How does an antibody grip a surface that mixes small hydrophobic side chains, an exposed tyrosine and charges of both signs? That is the problem posed by this largely helical site on a DUF86 domain-containing protein from Pseudomonadota. The structures and outcomes here are computed rather than measured, so real binding may differ.

The target sequence: MERDPRSFLWDARTSADAILRYTAGKTEAAYLADDMLRAAVERHFEIIGEALNRLAKTAPDIAARIPELARAVAFRNLLIHGYATVDDPTVWRTTQEDVPGLRAIVAALLAELGDMPGPQTA

The starting antibody Fv, our first lead: VH: EVQLVQSGAEVKKPGESLKISCKGSGYNFATYAIAWVRQMPGKGLEWMGMILPELSLIRYSPSFQGQVTISADKSITTAYLQWSSLKASDTAMYYCARLDDYEGIEKWYWGQGTLVTVSS VL: DIVMTQTPLSSPVTLGQPASISCRSSQSLLNSRGNNKLSWLQQRPGQPPRLLIYKASNRASGVPDRFSGSGAGTDFTLKISRVEAEDVGVYYCMQTLQLPRTFGGGTKVEIK

Computed backbone of the complex, before any changes:
Amino acid sequence: MERDPRSFLWDARTSADAILRYTAGKTEAAYLADDMLRAAVERHFEIIGEALNRLAKTAPDIAARIPELARAVAFRNLLIHGYATVDDPTVWRTTQEDVPGLRAIVAALLAELGDMPGPQTA
Amino acid sequence: EVQLVQSGAEVKKPGESLKISCKGSGYNFATYAIAWVRQMPGKGLEWMGMILPELSLIRYSPSFQGQVTISADKSITTAYLQWSSLKASDTAMYYCARLDDYEGIEKWYWGQGTLVTVSS
Amino acid sequence: DIVMTQTPLSSPVTLGQPASISCRSSQSLLNSRGNNKLSWLQQRPGQPPRLLIYKASNRASGVPDRFSGSGAGTDFTLKISRVEAEDVGVYYCMQTLQLPRTFGGGTKVEIK
Repeated sequence: MERDPRSFLWDARTSADAILRYTAGKTEAAYLADDMLRAAVERHFEIIGEALNRLAKTAPDIAARIPELARAVAFRNLLIHGYATVDDPTVWRTTQEDVPGLRAIVAALLAELGDMPGPQTA
Repeated sequence: EVQLVQSGAEVKKPGESLKISCKGSGYNFATYAIAWVRQMPGKGLEWMGMILPELSLIRYSPSFQGQVTISADKSITTAYLQWSSLKASDTAMYYCARLDDYEGIEKWYWGQGTLVTVSS
Repeated sequence: DIVMTQTPLSSPVTLGQPASISCRSSQSLLNSRGNNKLSWLQQRPGQPPRLLIYKASNRASGVPDRFSGSGAGTDFTLKISRVEAEDVGVYYCMQTLQLPRTFGGGTKVEIK
């Protein structure tokens, strides 16, 4: 059985949330100066791209409703294959300008499909 | 179902220009790199370069930098390899290929090849 | 550029006997995630290449288990445990650690 497409959406949302949390209250200058922060953000972009790529493979109708999908997948492919030096100012701008919108779309799709259940309380 | 279909064989003279094509189908074309690989008659494989269309990222092997142009048109899911002035030494089989590792499943796809013959 | 050196250049083999192909890289192919970025390809006569092995030892989908890859760092081996008529062709190693991607010179496997 293929994984439930909600798990890919959940993975993408979780990593988008991590990026937003890690960059909250930071300036571009602070981001550029902090190599651990840059590595953590890049790792989460890899996870997002990976999840969205698997979503596109297993649930193409859902994936078609995510305008940012192709760019996120291509960026993951750039990161994991080392095609180019990462442009850190561009990554920073993406965290601030694009990640919130991506997170919002993914969250809306999860809500539409039935969100992953949380722990149950008796 | 992923397919890479290349344009047909070409017979050319030195000094002529040429643009050959590689059309991808069955996947999201723009998000994967397409590489071009040369095989001269009776010889091995040579990686020429690649394009990642969504990011407009092009990279060449140093041996081919300035010798060819790699491009793509996302709207028709097609990658191109182009010479402004062919030489007899450009006689070869040219493959396009999708050679990327993908998450947990390694699948590589090759075009059928385009034979380019350059002779006086 | 990473230089890939492949031996032998030719491997004539009796049907049903094993074949072994060596590939050596000019530098380690181990990446930061612990994977050896070395692939093996098969090119049958008149056909495009086909992926056999990735990450040094993983068989690609649809590849028979008589093909196995081993090695790490700079030294890698492809083995065919029992060569069949359909295995005739040229075998290449290829590094995928960095650009430009580079291939070994090829090993021709043929039935004697």

HC and LC mark the binder's heavy and light chains, each numbered sequentially rather than by an antibody scheme.

Q: HC Leu52 rests against target Ala74 and Tyr83, while HC Tyr102 grazes target Arg76. Would Leu52→Trp with Tyr102→Phe be a step backward?

A: Yes, predicted binding worsens sharply, and the variant cannot be placed reliably. Tryptophan may be too bulky here, though either change could be responsible.

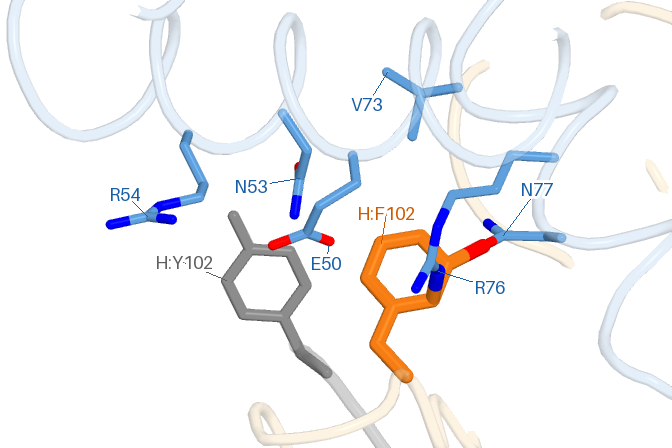
HC Tyr102→Phe is shown with the old side chain gray, the new one orange and target residues, including Asn53 and Arg76, blue. Throughout, dashed lines are the polar contacts of just the one model drawn; only those that persist from model to model count as bonds in the text.

Q: HC Leu57 lies against target Tyr83 and Ala84, sharing that tyrosine with HC Leu52. After Leu52→Asn and Leu57→Ile, is the binder worse than the current lead?

A: Yes, it is predicted to bind far worse, with no dependable pose. A polar amide or an earlier side-chain branch could each spoil the hydrophobic fit.

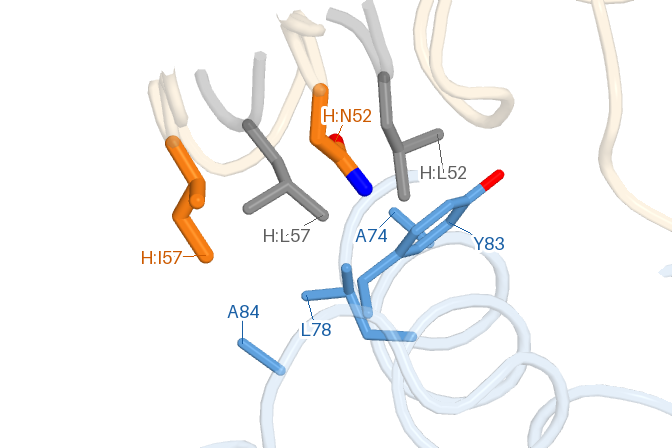
HC Leu52→Asn and Leu57→Ile appear with target Ala74, Leu78, Tyr83 and Ala84.

Q: HC Glu54 contacts target Ala70, Arg71 and Ala74, and HC Tyr102 skims target Arg76. Is Glu54→Val with Tyr102→Glu predicted to improve on the current lead?

A: No, it is a large step backward. The binder's placement is uncertain, and this pair alone cannot tell us which change costs more.

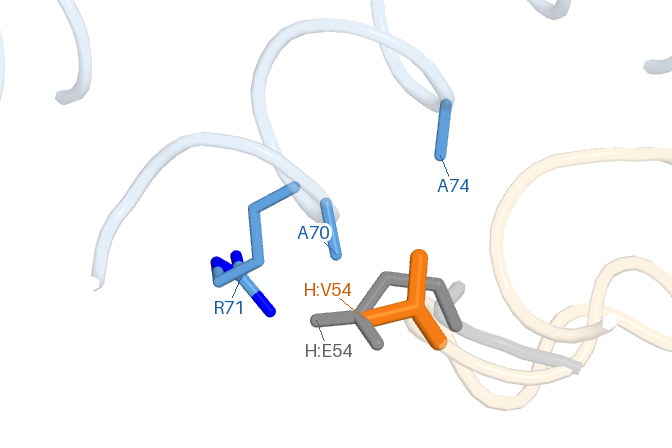
HC Glu54→Val is drawn beside target Ala70, Arg71 and Ala74.

Q: HC Leu55 sits against target Ala74 and Leu78. If the current lead acquires Leu55→Glu, which way does binding move?

A: Downward, the prediction says. No trustworthy pose emerges, but a carboxylate probably gives up water for little return on this nonpolar patch.

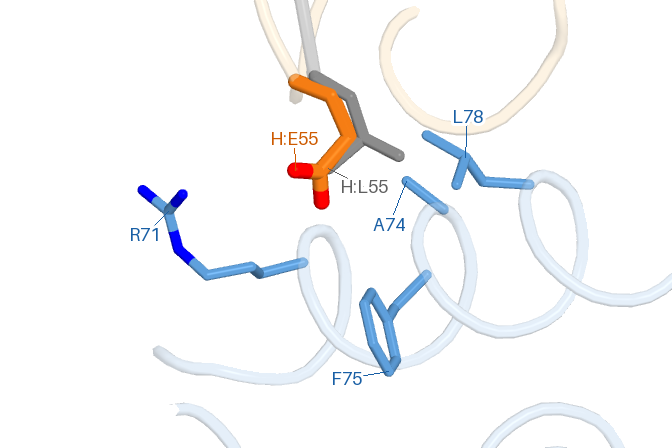
HC Leu55→Glu is shown with target Arg71, Ala74, Phe75 and Leu78.

Q: Return to HC Glu54, against target Ala70, Arg71 and Ala74. Would Glu54→Ile alone be a step backward?

A: Yes, modelled binding worsens greatly, leaving the contacts unresolved. Both variants with a branched hydrophobic residue here fare badly, suggesting that a flexible acid better suits the neighborhood of target Arg71.

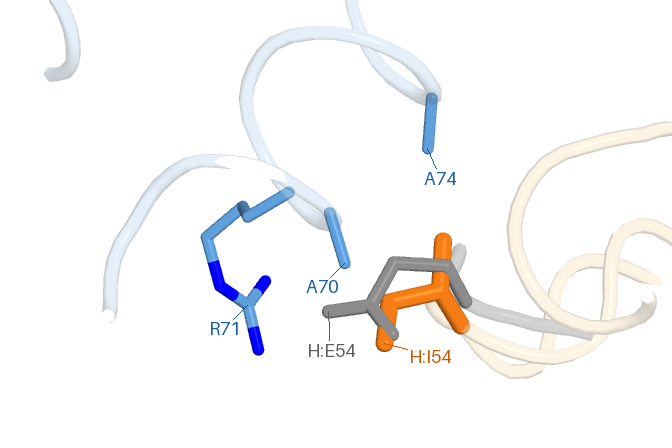
HC Glu54→Ile appears beside target Ala70, Arg71 and Ala74.

Q: In the third HC loop, Leu99 has no lasting target contact and Tyr102 only brushes target Arg76. Do Leu99→Ser and Tyr102→Glu make a worse binder than the current lead?

A: No, it is predicted to bind far better, and both changes carry forward. HC Glu102 forms a salt bridge with target Lys57, and HC Ser99 lightly touches target His81 and Tyr83. HC Asp100 trades its hydrogen bond to target Tyr83 for a salt bridge to Lys57, while HC Thr31 and Tyr32 gain packing against target Ala74 and Asn77, respectively. Charge pairing plausibly helps, but neither change is isolated, and Glu102 does not rescue the earlier HC Val54 variant.

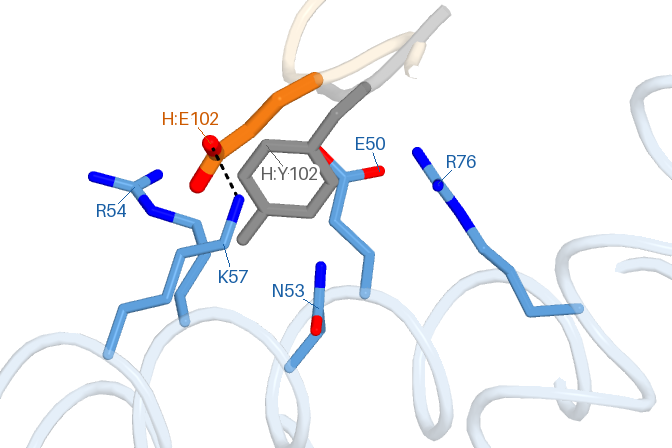
HC Tyr102→Glu is drawn with target Glu50, Arg54, Lys57 and Arg76.

Q: HC Leu52 now just grazes target Ala74, Leu78 and Tyr83, while HC Leu55 leans on target Ala74 and Leu78. Is Leu52→Met with Leu55→Val predicted to be an improvement?

A: No, it is a long step backward, without a reliable pose. Both replacements are hydrophobic, so shape probably matters at one or both positions.

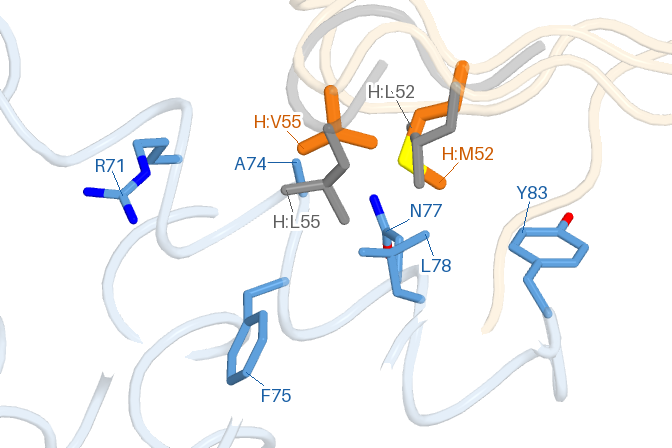
HC Leu52→Met and Leu55→Val appear with target Ala74, Leu78 and Tyr83.

Q: HC Ile105, in the third loop, makes no consistent target contact. Suppose the current lead acquires Ile105→Arg: where does binding go?

A: Upward, by prediction, and this variant becomes the current lead. The arginine makes no consistent target contact either, so the contacts do not explain the gain.

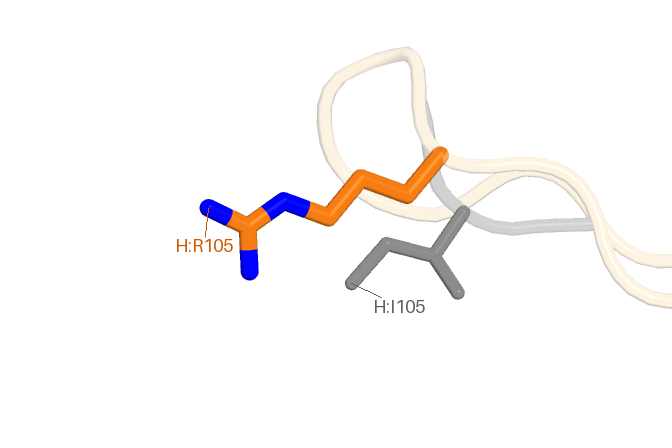
HC Ile105→Arg is shown with no target residue near enough to draw.

Q: LC Leu99, in the light chain's third loop, rests on target Tyr83. Would Leu99→Tyr set this binder back?

A: Yes, predicted binding worsens. The new ring still meets Tyr83, and HC Ala33 and Leu52 gain contacts, but HC Leu55 loses target Leu78 and HC Leu57 loses target Tyr83. The added bulk may shift the neighboring packing.

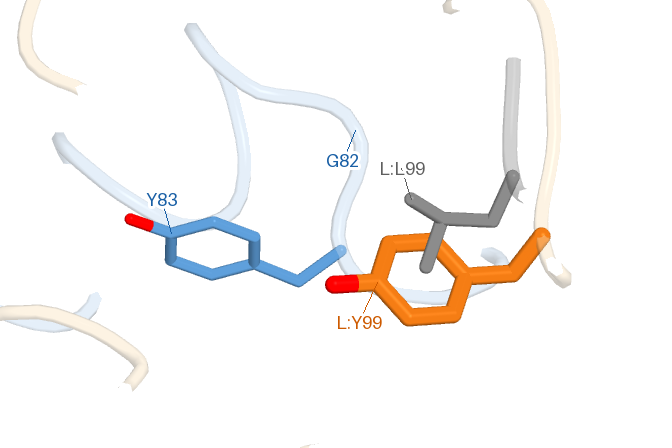
LC Leu99→Tyr is drawn beside target Gly82 and Tyr83.

Q: HC Leu55 covers target Ala74 and Leu78. After Leu55→Phe, is the binder worse than the current lead?

A: Yes, it is expected to bind worse. Phenylalanine keeps those partners and adds target Arg71 and Phe75, while HC Glu54 gains a salt bridge to that arginine. These added contacts leave the decline unexplained: touching more need not mean fitting better.

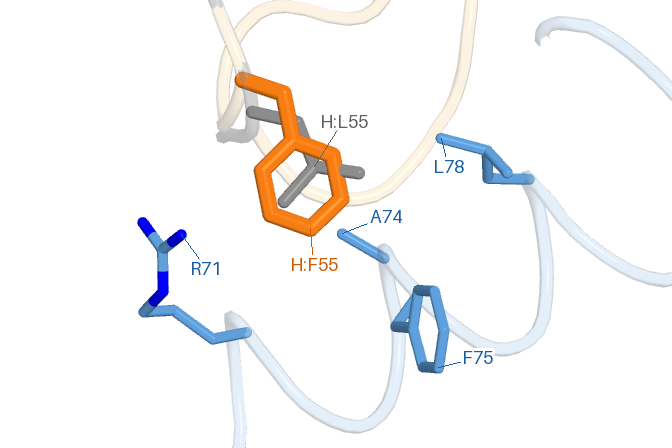
HC Leu55→Phe appears with target Arg71, Ala74, Phe75 and Leu78.

Q: HC Leu55 meets target Ala74 and Leu78, and HC Leu57 meets target Tyr83 and Ala84. Is Leu55→Phe with Leu57→Trp predicted to improve on the current lead?

A: No, it falls far behind, and no pose is convincing. The drop exceeds that with phenylalanine alone, suggesting that tryptophan adds crowding.

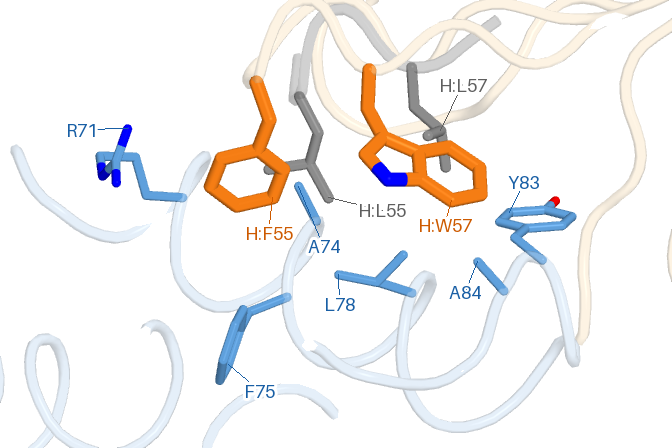
HC Leu55→Phe and Leu57→Trp are shown with target Ala74, Leu78, Tyr83 and Ala84.

Q: LC Arg101 hydrogen-bonds to the backbone of target His81, and HC Leu57 contacts target Tyr83 and Ala84. With HC Leu57→Val and LC Arg101→Met, which way would binding move?

A: Downward, in the prediction. Methionine settles against target Tyr83 without the hydrogen bond, and the shorter valine loses steady contact. Either loss might outweigh the extra packing gained by HC Leu52 and Leu55.

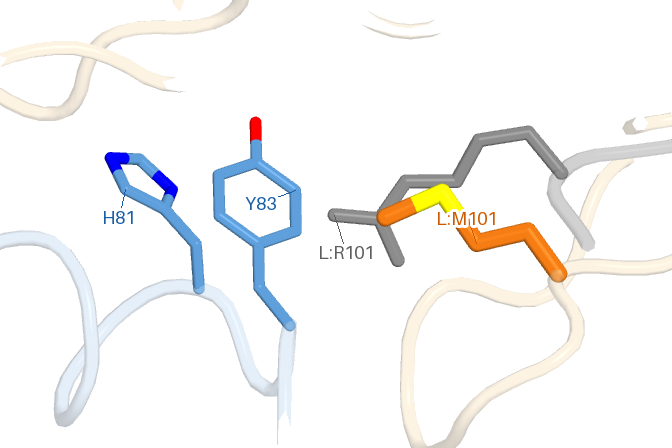
LC Arg101→Met is drawn beside target His81 and Tyr83.

Q: Consider LC Leu99 again, against target Tyr83. Would Leu99→Phe be a step backward?

A: Yes, computed binding worsens. Phenylalanine keeps the Tyr83 contact, but HC Leu57 loses its own, just as with tyrosine. That implicates the ring rather than the hydroxyl.

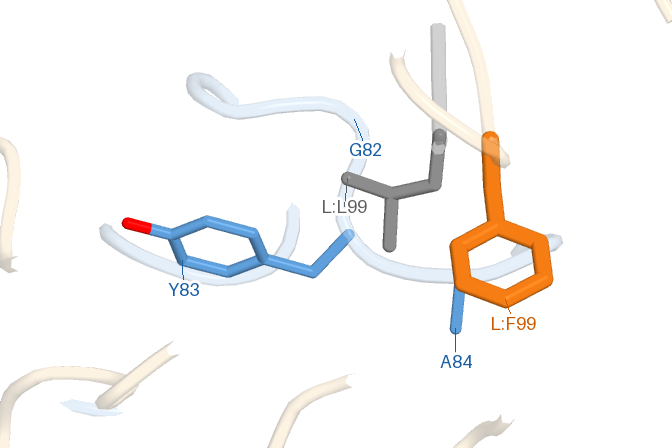
LC Leu99→Phe appears with target Gly82, Tyr83 and Ala84.

Q: HC Ser99 brushes target His81 and Tyr83, while HC Asp101 contacts target Ile80 and makes a backbone hydrogen bond to target Arg76. Do Ser99→Glu and Asp101→Glu leave a worse binder than the current lead?

A: No, it is predicted to bind better, and both changes are kept. HC Glu99 packs against and hydrogen-bonds to both His81 and Tyr83, while HC Glu101 retains the Arg76 bond but loses Ile80. Longer polar reach at position 99 is a plausible reason, though the changes are not tested separately.

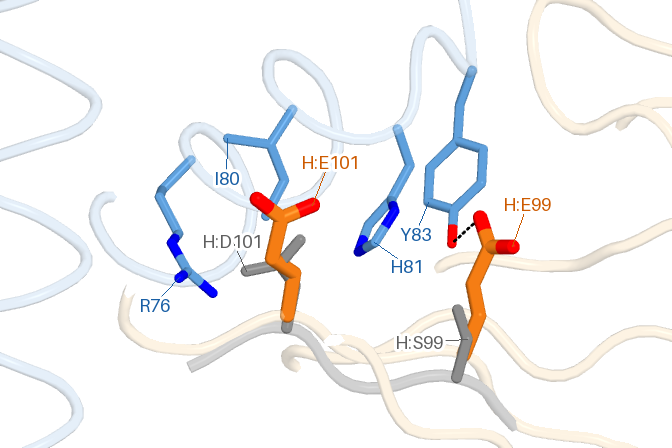
HC Ser99→Glu and Asp101→Glu are shown with target Arg76, Ile80, His81 and Tyr83.

Q: HC Thr31 lies against target Ala70, Val73 and Ala74, with a backbone hydrogen bond to Asn77. HC Glu103 pairs with target Arg54 and makes a backbone hydrogen bond to the like-charged target Glu50. Is Thr31→Ser with Glu103→Arg predicted to be an improvement?

A: No, it is roughly equal, so the current lead stays. Both backbone bonds survive, and serine swaps packing on Ala70 for a hydrogen bond to its backbone. Arginine removes the like-charge pairing with Glu50 but creates one with Arg54, losing the salt bridge. These trades may cancel.

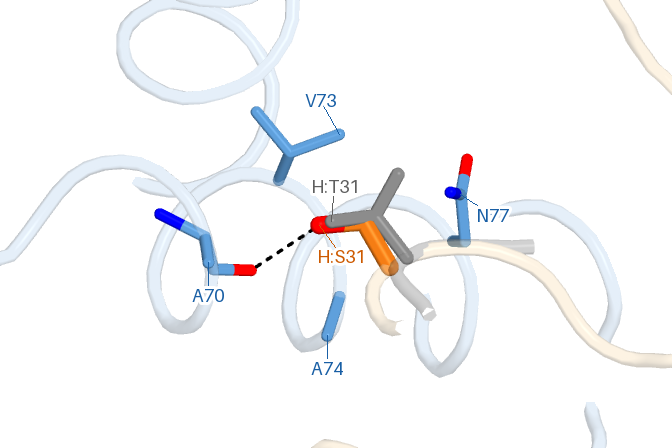
HC Thr31→Ser is drawn with target Ala70, Val73, Ala74 and Asn77.

The best design overall carries HC Leu99→Glu, Asp101→Glu, Tyr102→Glu and Ile105→Arg. Its interface is confidently modelled, and it is predicted to bind far better than the start.

Its sequence: VH: EVQLVQSGAEVKKPGESLKISCKGSGYNFATYAIAWVRQMPGKGLEWMGMILPELSLIRYSPSFQGQVTISADKSITTAYLQWSSLKASDTAMYYCAREDEEEGREKWYWGQGTLVTVSS VL: DIVMTQTPLSSPVTLGQPASISCRSSQSLLNSRGNNKLSWLQQRPGQPPRLLIYKASNRASGVPDRFSGSGAGTDFTLKISRVEAEDVGVYYCMQTLQLPRTFGGGTKVEIK

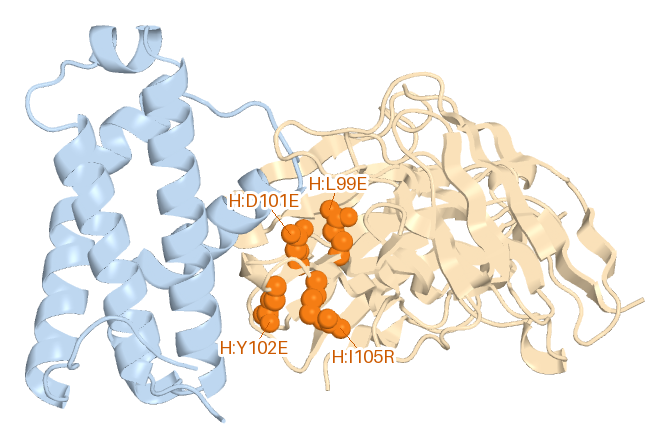
The whole final complex shows the target in pale blue and the binder in pale orange, with side chains that differ from the start as orange spheres.

What, then, does this target want? Over target Ala74, Leu78 and Tyr83, the predictions favor keeping leucines at HC 52, 55 and 57 and LC 99, with HC Glu54 beside target Arg71. They favor an acidic stretch in the third HC loop, where Glu99 hydrogen-bonds to target His81 and Tyr83, Glu102 pairs with target Lys57, and Glu101 makes a backbone bond to target Arg76, although these residues arrive through paired changes. Arginine is favored at HC 105 for unclear reasons, and is retained at LC 101, where it reaches the backbone of target His81. HC 31 and 103 appear more tolerant.

The predictions disfavor aromatic rings at HC 55 and LC 99, an acid at HC 55, and branched hydrophobic residues at HC 54. Every variant that replaces a leucine on the hydrophobic patch loses predicted binding, even when it gains contacts.